# Nanobody variants against hydroxymyristoyl-ACP dehydratase

The target is hydroxymyristoyl-ACP dehydratase from Fastidiosibacteraceae.

Target sequence: MINDHTRLPQIIHQSITQNEDEAQLELDIYFHRDLIFFKGHFENTPILPGIAQTDFVIAFAARFLEVDKKTIANIPQLKFSRVILPESTLKLCISKKPNLLTFRYIDKNNATYSNGKIKL

Starting nanobody, numbered sequentially along the chain: DVQLVESGGGLVQPGGSLRLSCVASGFTISDYWMGWVRQAPGKGLEWVSEIFLLGLTIYADSVKGRFAISRDNAKNTLYLQMNRLKPEDTAVYYCARGEDGEDGFAYAGQGTQVTVSS

Co-folded model of the target and the binder:
């Protein structure tokens, strides 16, 4: 069993709400400066890559919302409005419907950093 | 029953190359974060490289530019191409699988020995 504490943002708080055809996951997450996704060629301005943000959504949806990763068909929408920097704390909201996963990264002031749709 | 079987290690001179393979069974490698970790004699485990669900690859600073991780989904096999090998790359190399939404590796193989010596 091998442990690498720098590969995922730290989950501070989680909640899951479910109704008839939708499950919602809210995660308060902290992006520690040693997260491996901040390592790159632009060391003076480490920015969380958009593909990593999407990869986290898929990983968390699989863990907490029981999304079957084999059903992911395409990603019709991704928007990265503000950069995510080291030491940031954001809320990640993930919604699962039968054929659609949606997500938003927002701060405490409800400003959107990123959002997207993943077709299941 | 998740299994990971590494191969391709051996003895090489400094500056040489090796390609490690890791054949997975019991799961589909493209569904998980997959990586390589290594353990040098008398040292702890060191993370080497990882490939993520959407194909992003990341490397430890000590190997960046020399090693390349890849996967062949048809063969359910993970690779590590190691170029310009140095004596400090001498280690047992393990293929490892992450768990969904967890920061650790849950599974690893038995390892393959790489020895870089003049």
């Amino acid at each position: 069993m091998i442990n690498d504490h720098t590969r995922l943002p730290q989950i501070i708080h989680q909640s899951i709400t479910q109704n008839e055809d939708e499950a919602q996951l809210e995660l308060d997450i902290y992006f520690h400066r040693d997260l491996i996704f901040f390592k790159g060629h632009f060391e003076n301005t480490p920015i969380l890559p958009g593909i990593a943000q999407t990869d986290f959504v898929i990983a968390f949806a699989a863990r907490f919302l029981e999304v079957d990763k084999k059903t992911i068909a395409n990603i019709p929408q991704l928007k990265f409005s503000r950069v995510i920097l080291p030491e940031s704390t954001l809320k990640l909201c993930i919604s699962k419907k039968p054929n659609l996963l949606t997500f938003r990264y927002i701060d405490k002031n409800n400003a959107t950093y990123s959002n997207g749709k993943i077709k299941l | 029953d998740v299994q990971l079987v590494e191969s391709g290690g051996g003895l090489v001179q400094p500056g040489g190359s090796l390609r490690l393979s890791c054949v997975a069974s019991g799961f589909t490698i493209s569904d998980y974060w997959m990586g390589w970790v290594r353990q040098a004699p008398g040292k702890g485990l060191e993370w080497v490289s990882e490939i993520f669900l959407l194909g992003l690859t990341i490397y430890a600073d000590s190997v960046k530019g020399r090693f390349a991780i890849s996967r062949d989904n048809a063969k359910n096999t993970l690779y590590l191409q190691m170029n310009r090998l140095k004596p400090e790359d001498t280690a047992v190399y393990y293929c490892a699988r992450g768990e969904d939404g967890e920061d650790g590796f849950a599974y690893a193989g038995q390892g393959t020995q790489v020895t870089v010596s003049s």

All structures and binding effects here are model predictions, so experiments could show something different.

## The binder's CDR3 loop

Problem, round 1: Is it true that p.Phe105Gln would leave the starting nanobody's binding unaffected?

Solution: No, predicted binding drops sharply, so the starting design remains the template, the best design so far. Binder Phe105 rests against target Ile2 and Arg7 and shares a backbone hydrogen bond with Ile2. The variant has no reliable pose, perhaps because polar glutamine cannot replace the ring's packing.

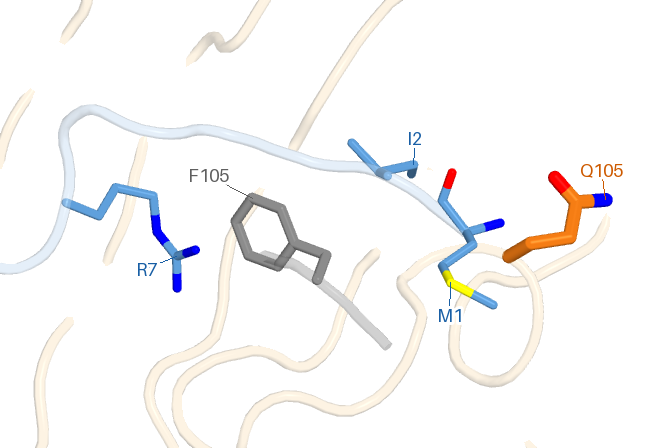
Mutation p.Phe105Gln laid onto the template's pose, with the old side chain gray, the new one orange, and target Met1, Ile2 and Arg7 blue. These views use one predicted model apiece and draw its polar contacts as dashes; the text follows the consensus of the predictions, so the two can differ.

Problem, round 2: Judge the p.Asp103Gly variant: does binding drop?

Solution: No, predicted binding climbs steeply, and this becomes the template. Binder Asp103 touches target Arg7 and hydrogen-bonds to its backbone, whereas glycine bonds to Arg7 through its own backbone. Binder Trp33 also gains contact with target Phe37. Aspartate may cost more to pull out of water here than its contacts repay.

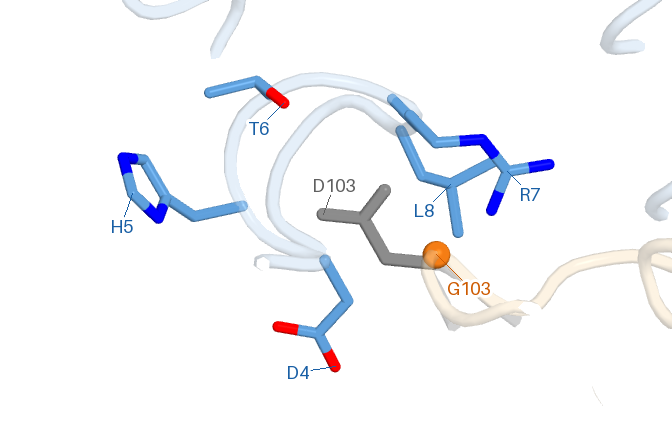
Mutation p.Asp103Gly beside target Asp4, His5, Arg7 and Leu8.

Problem, round 3: How does p.Gly101Leu compare with the template in affinity?

Solution: It is predicted to fall far short. Binder Gly101 hydrogen-bonds to target Arg63 through its backbone, and the leucine variant cannot be placed with confidence. A bulky side chain probably disturbs this close approach.

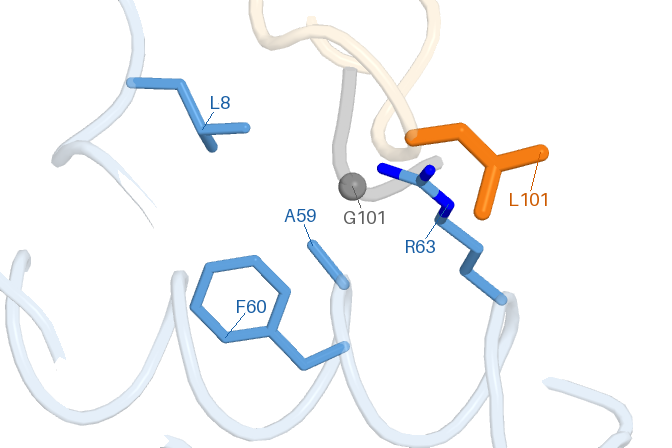
Mutation p.Gly101Leu overlaid on the template's pose, near target Leu8, Ala59, Phe60 and Arg63.

## CDR2, CDR3 and their surroundings

Problem, round 4: What does p.Leu54Lys + p.Asp100Tyr do to affinity?

Solution: It greatly lowers predicted affinity, leaving the pose uncertain. Binder Leu54 nestles among target Ile51, Thr54, Ile58 and Ile75, a largely nonpolar site likely to reject lysine's charge. Binder Asp100 forms a salt bridge with target Lys69 that tyrosine cannot make. Either mutation could be responsible.

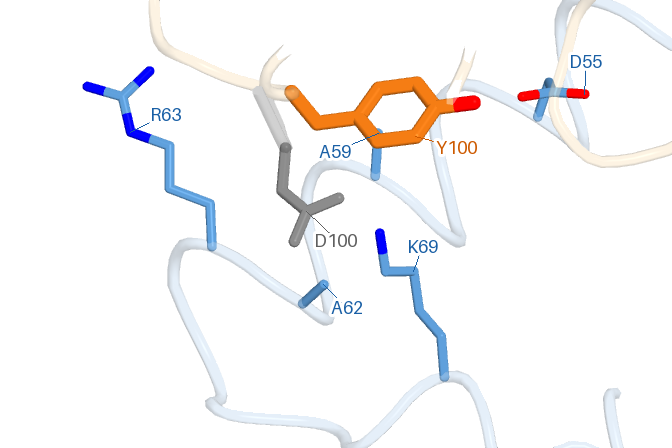
Mutation p.Asp100Tyr overlaid on the template's pose, near target Ala62, Arg63 and Lys69.

Problem, round 5: Does binding survive p.Ile58Val intact?

Solution: No, it is predicted to weaken. Binder Ile58 touches target Ile36, Phe37 and Lys39, while valine reaches only Ile36. With one carbon fewer, it probably covers this hydrophobic patch less fully.

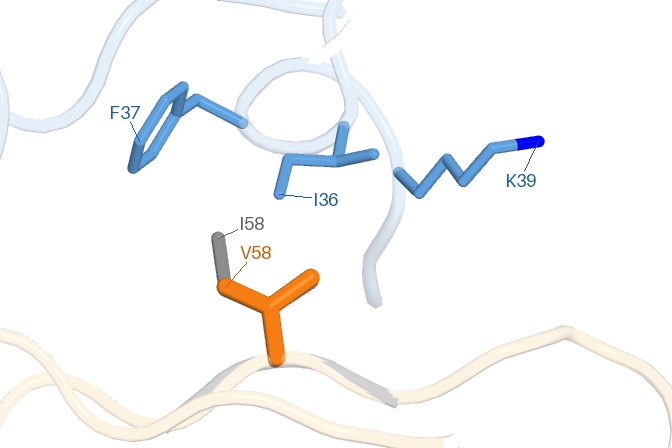
Mutation p.Ile58Val beside target Ile36, Phe37 and Lys39.

Problem, round 6: Is it true that p.Gly104Leu would leave binding unaffected?

Solution: No, modelled binding drops heavily. The backbone of binder Gly104 hydrogen-bonds to target Arg7, and no dependable pose emerges with leucine. The loop may need glycine's small size or its unusual backbone angles.

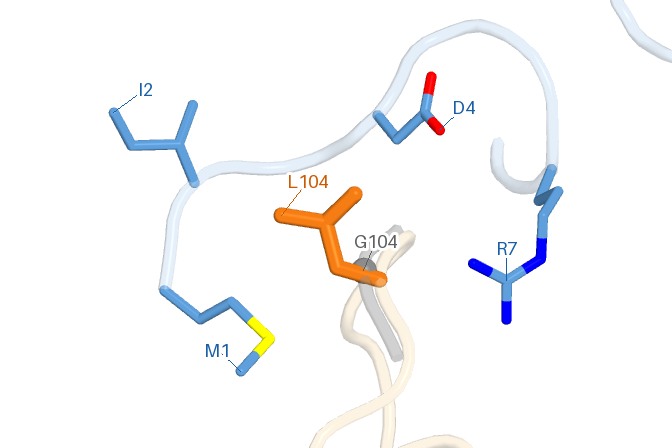
Mutation p.Gly104Leu beside target Met1, Ile2, Asp4 and Arg7.

Problem, round 7: Judge p.Thr28Ser + p.Ile58Val: does binding drop?

Solution: Yes, predicted binding drops. Binder Thr28 hydrogen-bonds to target Lys70, but serine makes no lasting contact. Binder Val58 keeps target Ile36 and Phe37 this time but loses Lys39, and binder Trp33 parts from Phe37. Since valine is unfavorable on its own, serine's share is unclear.

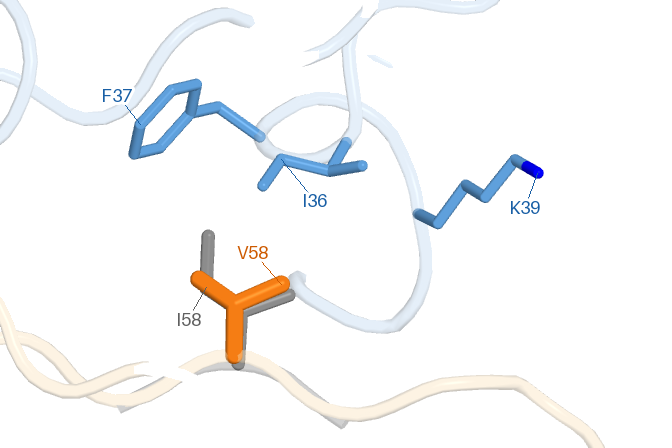
Mutation p.Ile58Val with target Ile36, Phe37 and Lys39.

Problem, round 8: How does the affinity of p.Phe52Trp compare with the template's?

Solution: Its computed affinity is far lower. Binder Phe52 leans on target Phe37, while the tryptophan variant finds no convincing pose. Both side chains are aromatic, so the larger ring system may simply not fit.

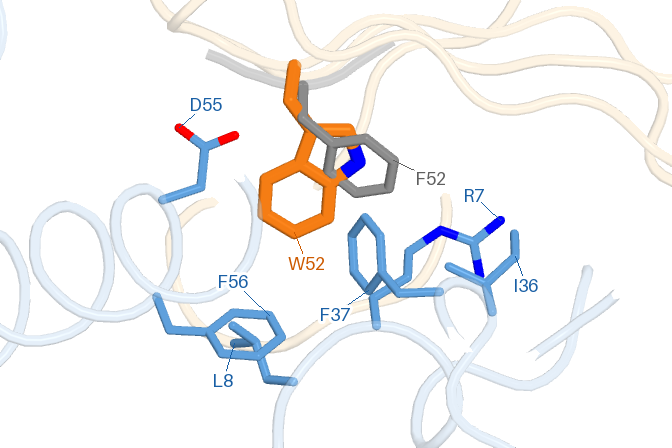
Mutation p.Phe52Trp among target Arg7, Ile36, Phe37 and Phe56.

Problem, round 9: What does p.Asp100Glu + p.Gly103Asp do to affinity?

Solution: It lowers predicted affinity sharply, with no trustworthy pose. Binder Asp100 fits against target Ala62, Arg63 and Lys69, and glutamate carries the same charge farther out. Restoring aspartate at binder position 103, beside target Arg7, reverses round 2 and may explain the loss without any harm from glutamate.

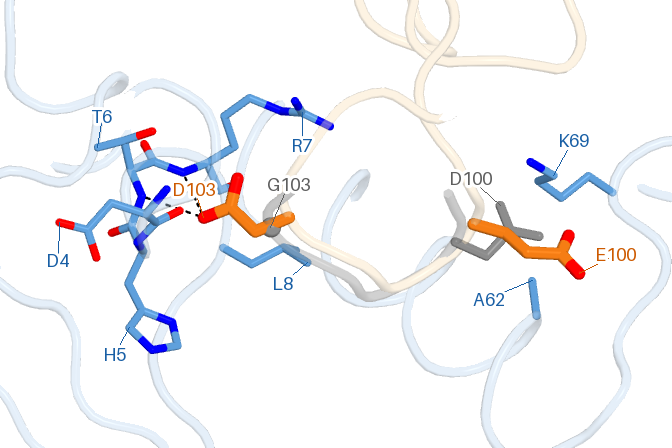
Mutations p.Asp100Glu + p.Gly103Asp with target Asp4, Arg7, Leu8, Ala62 and Lys69.

## CDR1 and the wider binding face

Problem, round 10: Does binding survive p.Asp31Glu + p.Ile58Leu intact?

Solution: Yes, it is predicted to improve, and both mutations enter the template. Binder Glu31 keeps aspartate's backbone hydrogen bond to target Lys69 and salt bridge with Lys70, and adds packing against Lys70. Binder Leu58 holds target Ile36 and Phe37 but loses Lys39, suggesting that contact is dispensable. Glutamate's reach or leucine's shape could supply the gain.

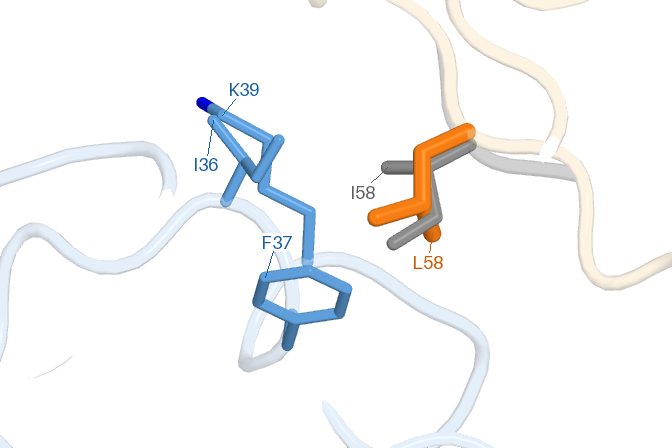
Mutation p.Ile58Leu beside target Ile36, Phe37 and Lys39.

Problem, round 11: Is it true that p.Trp33Tyr + p.Gly101Ile would leave binding unaffected?

Solution: No, predicted binding falls steeply, and the pose is unresolved. Binder Trp33 spans target Arg7, Leu8, Phe37, Phe56 and Ala59 and hydrogen-bonds to Asp55. Tyrosine may be too small for that role, while binder Ile101 may crowd the backbone's approach to target Arg63.

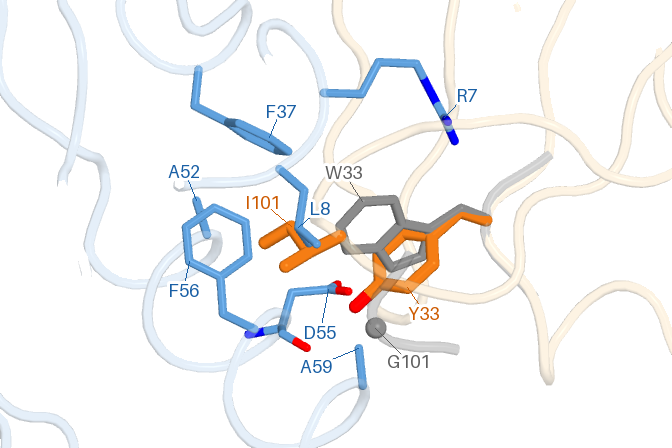
Mutations p.Trp33Tyr + p.Gly101Ile overlaid on the template's pose, near target Arg7, Leu8, Phe37, Asp55 and Phe56.

Problem, round 12: Judge p.Gly104Gln + p.Phe105Lys: does binding drop?

Solution: Yes, modelled binding drops greatly, with no reliable placement. In the template, binder Gly104 bonds to target Arg7, and binder Phe105 covers target Ile2 and Arg7. Glutamine adds bulk, and lysine replaces a ring with positive charge near an arginine, so both could hurt.

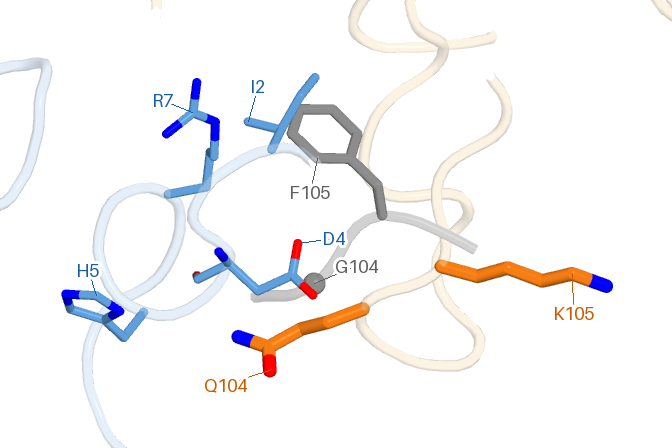
Mutations p.Gly104Gln + p.Phe105Lys beside target Ile2, Asp4, His5 and Arg7.

Problem, round 13: How does p.Glu50Ile + p.Asp100Trp compare with the template in affinity?

Solution: It falls far short in the prediction and lacks a dependable pose. Binder Glu50 and Asp100 form salt bridges with target Arg7 and Lys69, respectively. Uncharged replacements can make neither, a plausible cause, though tryptophan's bulk may also matter.

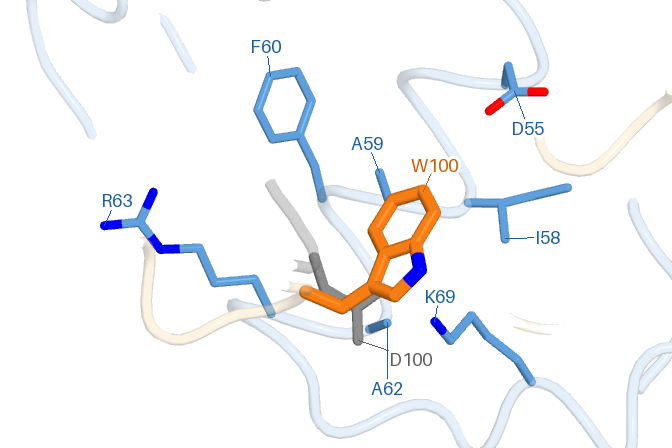
Mutation p.Asp100Trp overlaid on the template's pose, near target Ile58, Ala62, Arg63 and Lys69.

Problem, round 14: What does p.Leu58Phe + p.Gly101Arg do to affinity?

Solution: It greatly lowers computed affinity. Binder Phe58 touches target Ile36 and Phe37 as leucine does, but binder Arg101 trades the backbone bond to target Arg63 for a positive charge beside it. Binder Glu31 also nears the like-charged target Asp68, and binder Trp33 loses target Phe37, Asp55 and Phe56. Repulsion and crowding probably outweigh some new packing elsewhere, although neither mutation is tested alone.

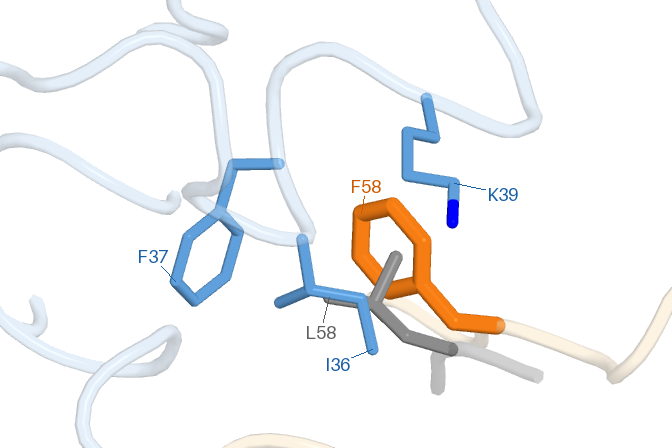
Mutation p.Leu58Phe beside target Ile36, Phe37 and Lys39.

## Around target Arg7, Leu8 and Lys70

Problem, round 15: Does binding survive p.Glu31Leu + p.Gly103Pro intact?

Solution: Yes, predicted binding improves, and the pair joins the template. Binder Leu31 gives up the salt bridge with target Lys70 but lies against Lys69 and Lys70, keeping the backbone bond to Lys69. Lysine's long carbon chain can suit a nonpolar neighbor. Binder Pro103 retains the backbone bond to target Arg7, adds contact with Leu8 and may stiffen the loop. Binder Glu102 shifts from packing against target Arg63 to a salt bridge with it. The credit cannot be divided between the mutations.

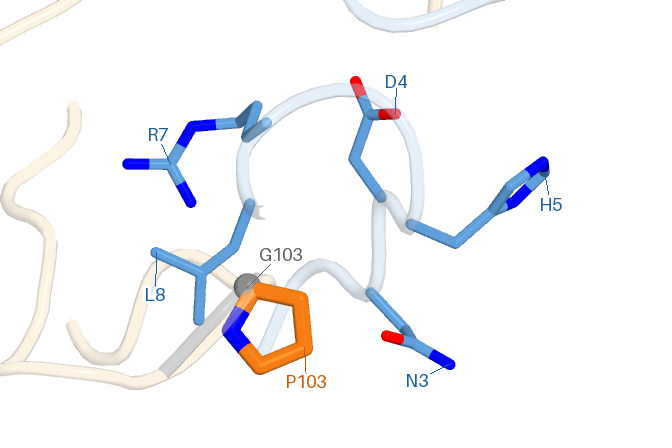
Mutation p.Gly103Pro beside target Asp4, His5, Arg7 and Leu8.

Problem, round 16: Is it true that p.Trp33Tyr + p.Gly101Ile would leave this updated template's binding unaffected?

Solution: No, predicted binding again drops sharply. Of tryptophan's partners, binder Tyr33 keeps only target Arg7. Binder Ile101 touches target Arg63 without glycine's hydrogen bond, and binder Asp100 loses its packing against target Ala62, Arg63 and Lys69. New contacts from binder Phe52 and Glu102 apparently cannot compensate.

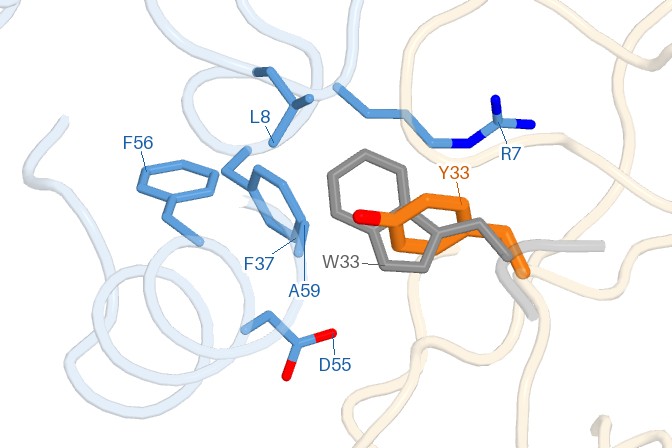
Mutation p.Trp33Tyr among target Arg7, Leu8, Phe37, Asp55, Phe56 and Ala59.

Problem, round 17: Judge p.Gly98Asn + p.Gly104His: does binding drop?

Solution: Yes, modelled binding drops heavily. Binder residue 98 only grazes target Arg7 before and after, while binder His104 loses glycine's bond to Arg7 and finds no stable partner. Binder Trp33, Trp47 and Asp100 lose target Ala59, Ile36 and Ala62, respectively. Replacing either glycine could reshape the loop and shift the interface.

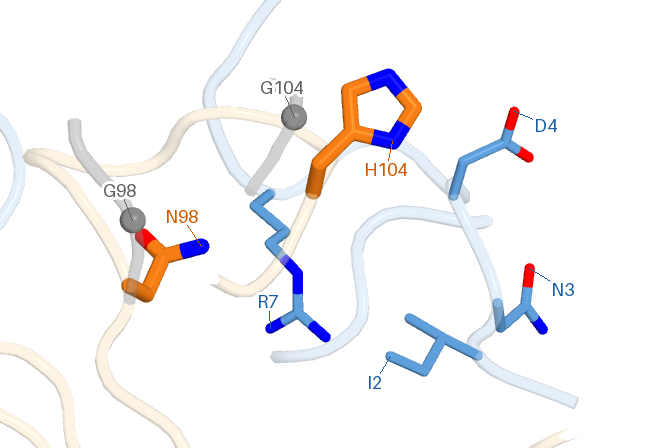
Mutations p.Gly98Asn + p.Gly104His beside target Ile2, Asn3, Asp4 and Arg7.

## The whole interface

The best design is the template from round 15. It differs from the start by p.Asp31Leu + p.Ile58Leu + p.Asp103Pro and is predicted to bind far better, with a confidently modelled interface.

Final sequence: DVQLVESGGGLVQPGGSLRLSCVASGFTISLYWMGWVRQAPGKGLEWVSEIFLLGLTLYADSVKGRFAISRDNAKNTLYLQMNRLKPEDTAVYYCARGEDGEPGFAYAGQGTQVTVSS

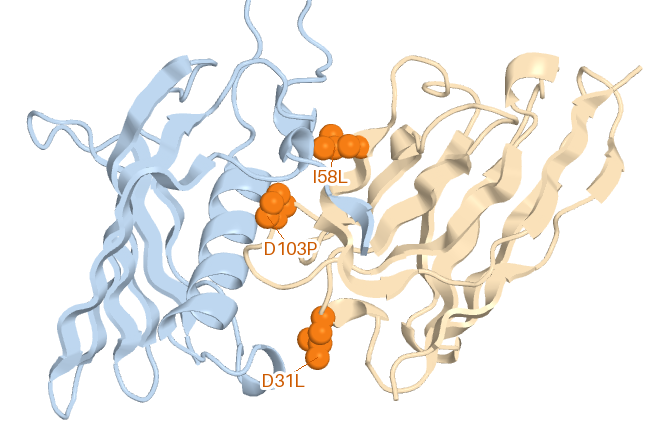
The whole final complex, with the target pale blue, the binder pale orange and side chains that differ from the start as orange spheres.

The predictions favor a closely fitted hydrophobic center. Binder Trp33 spans target Leu8, Phe37 and Phe56 while bonding to Asp55, and binder Phe52 meets target Phe37. Binder Leu53, Leu54 and Leu56 cover the target helix from Ile51 to Ile58. Binder Trp47 and leucine or isoleucine at position 58 meet target Ile36, while binder Val37, Leu45 and Phe105 surround target Ile2.

Around that center, they favor acidic binder residues at 50, 100 and 102, facing target Arg7, Lys69 and Arg63, respectively, and glycines at binder positions 101 and 104 for backbone bonds to the arginines. Binder position 103 does well as glycine, or as proline together with Leu31.

On the binder, the predictions argue against aspartate at 103, bulk at 101 or 104, tryptophan at 52, valine at 58 and polar replacements for Phe105. Shrinking Trp33, putting a charge at 54 and removing the acids at 50 and 100 also look unfavorable, though that evidence comes only from paired mutations.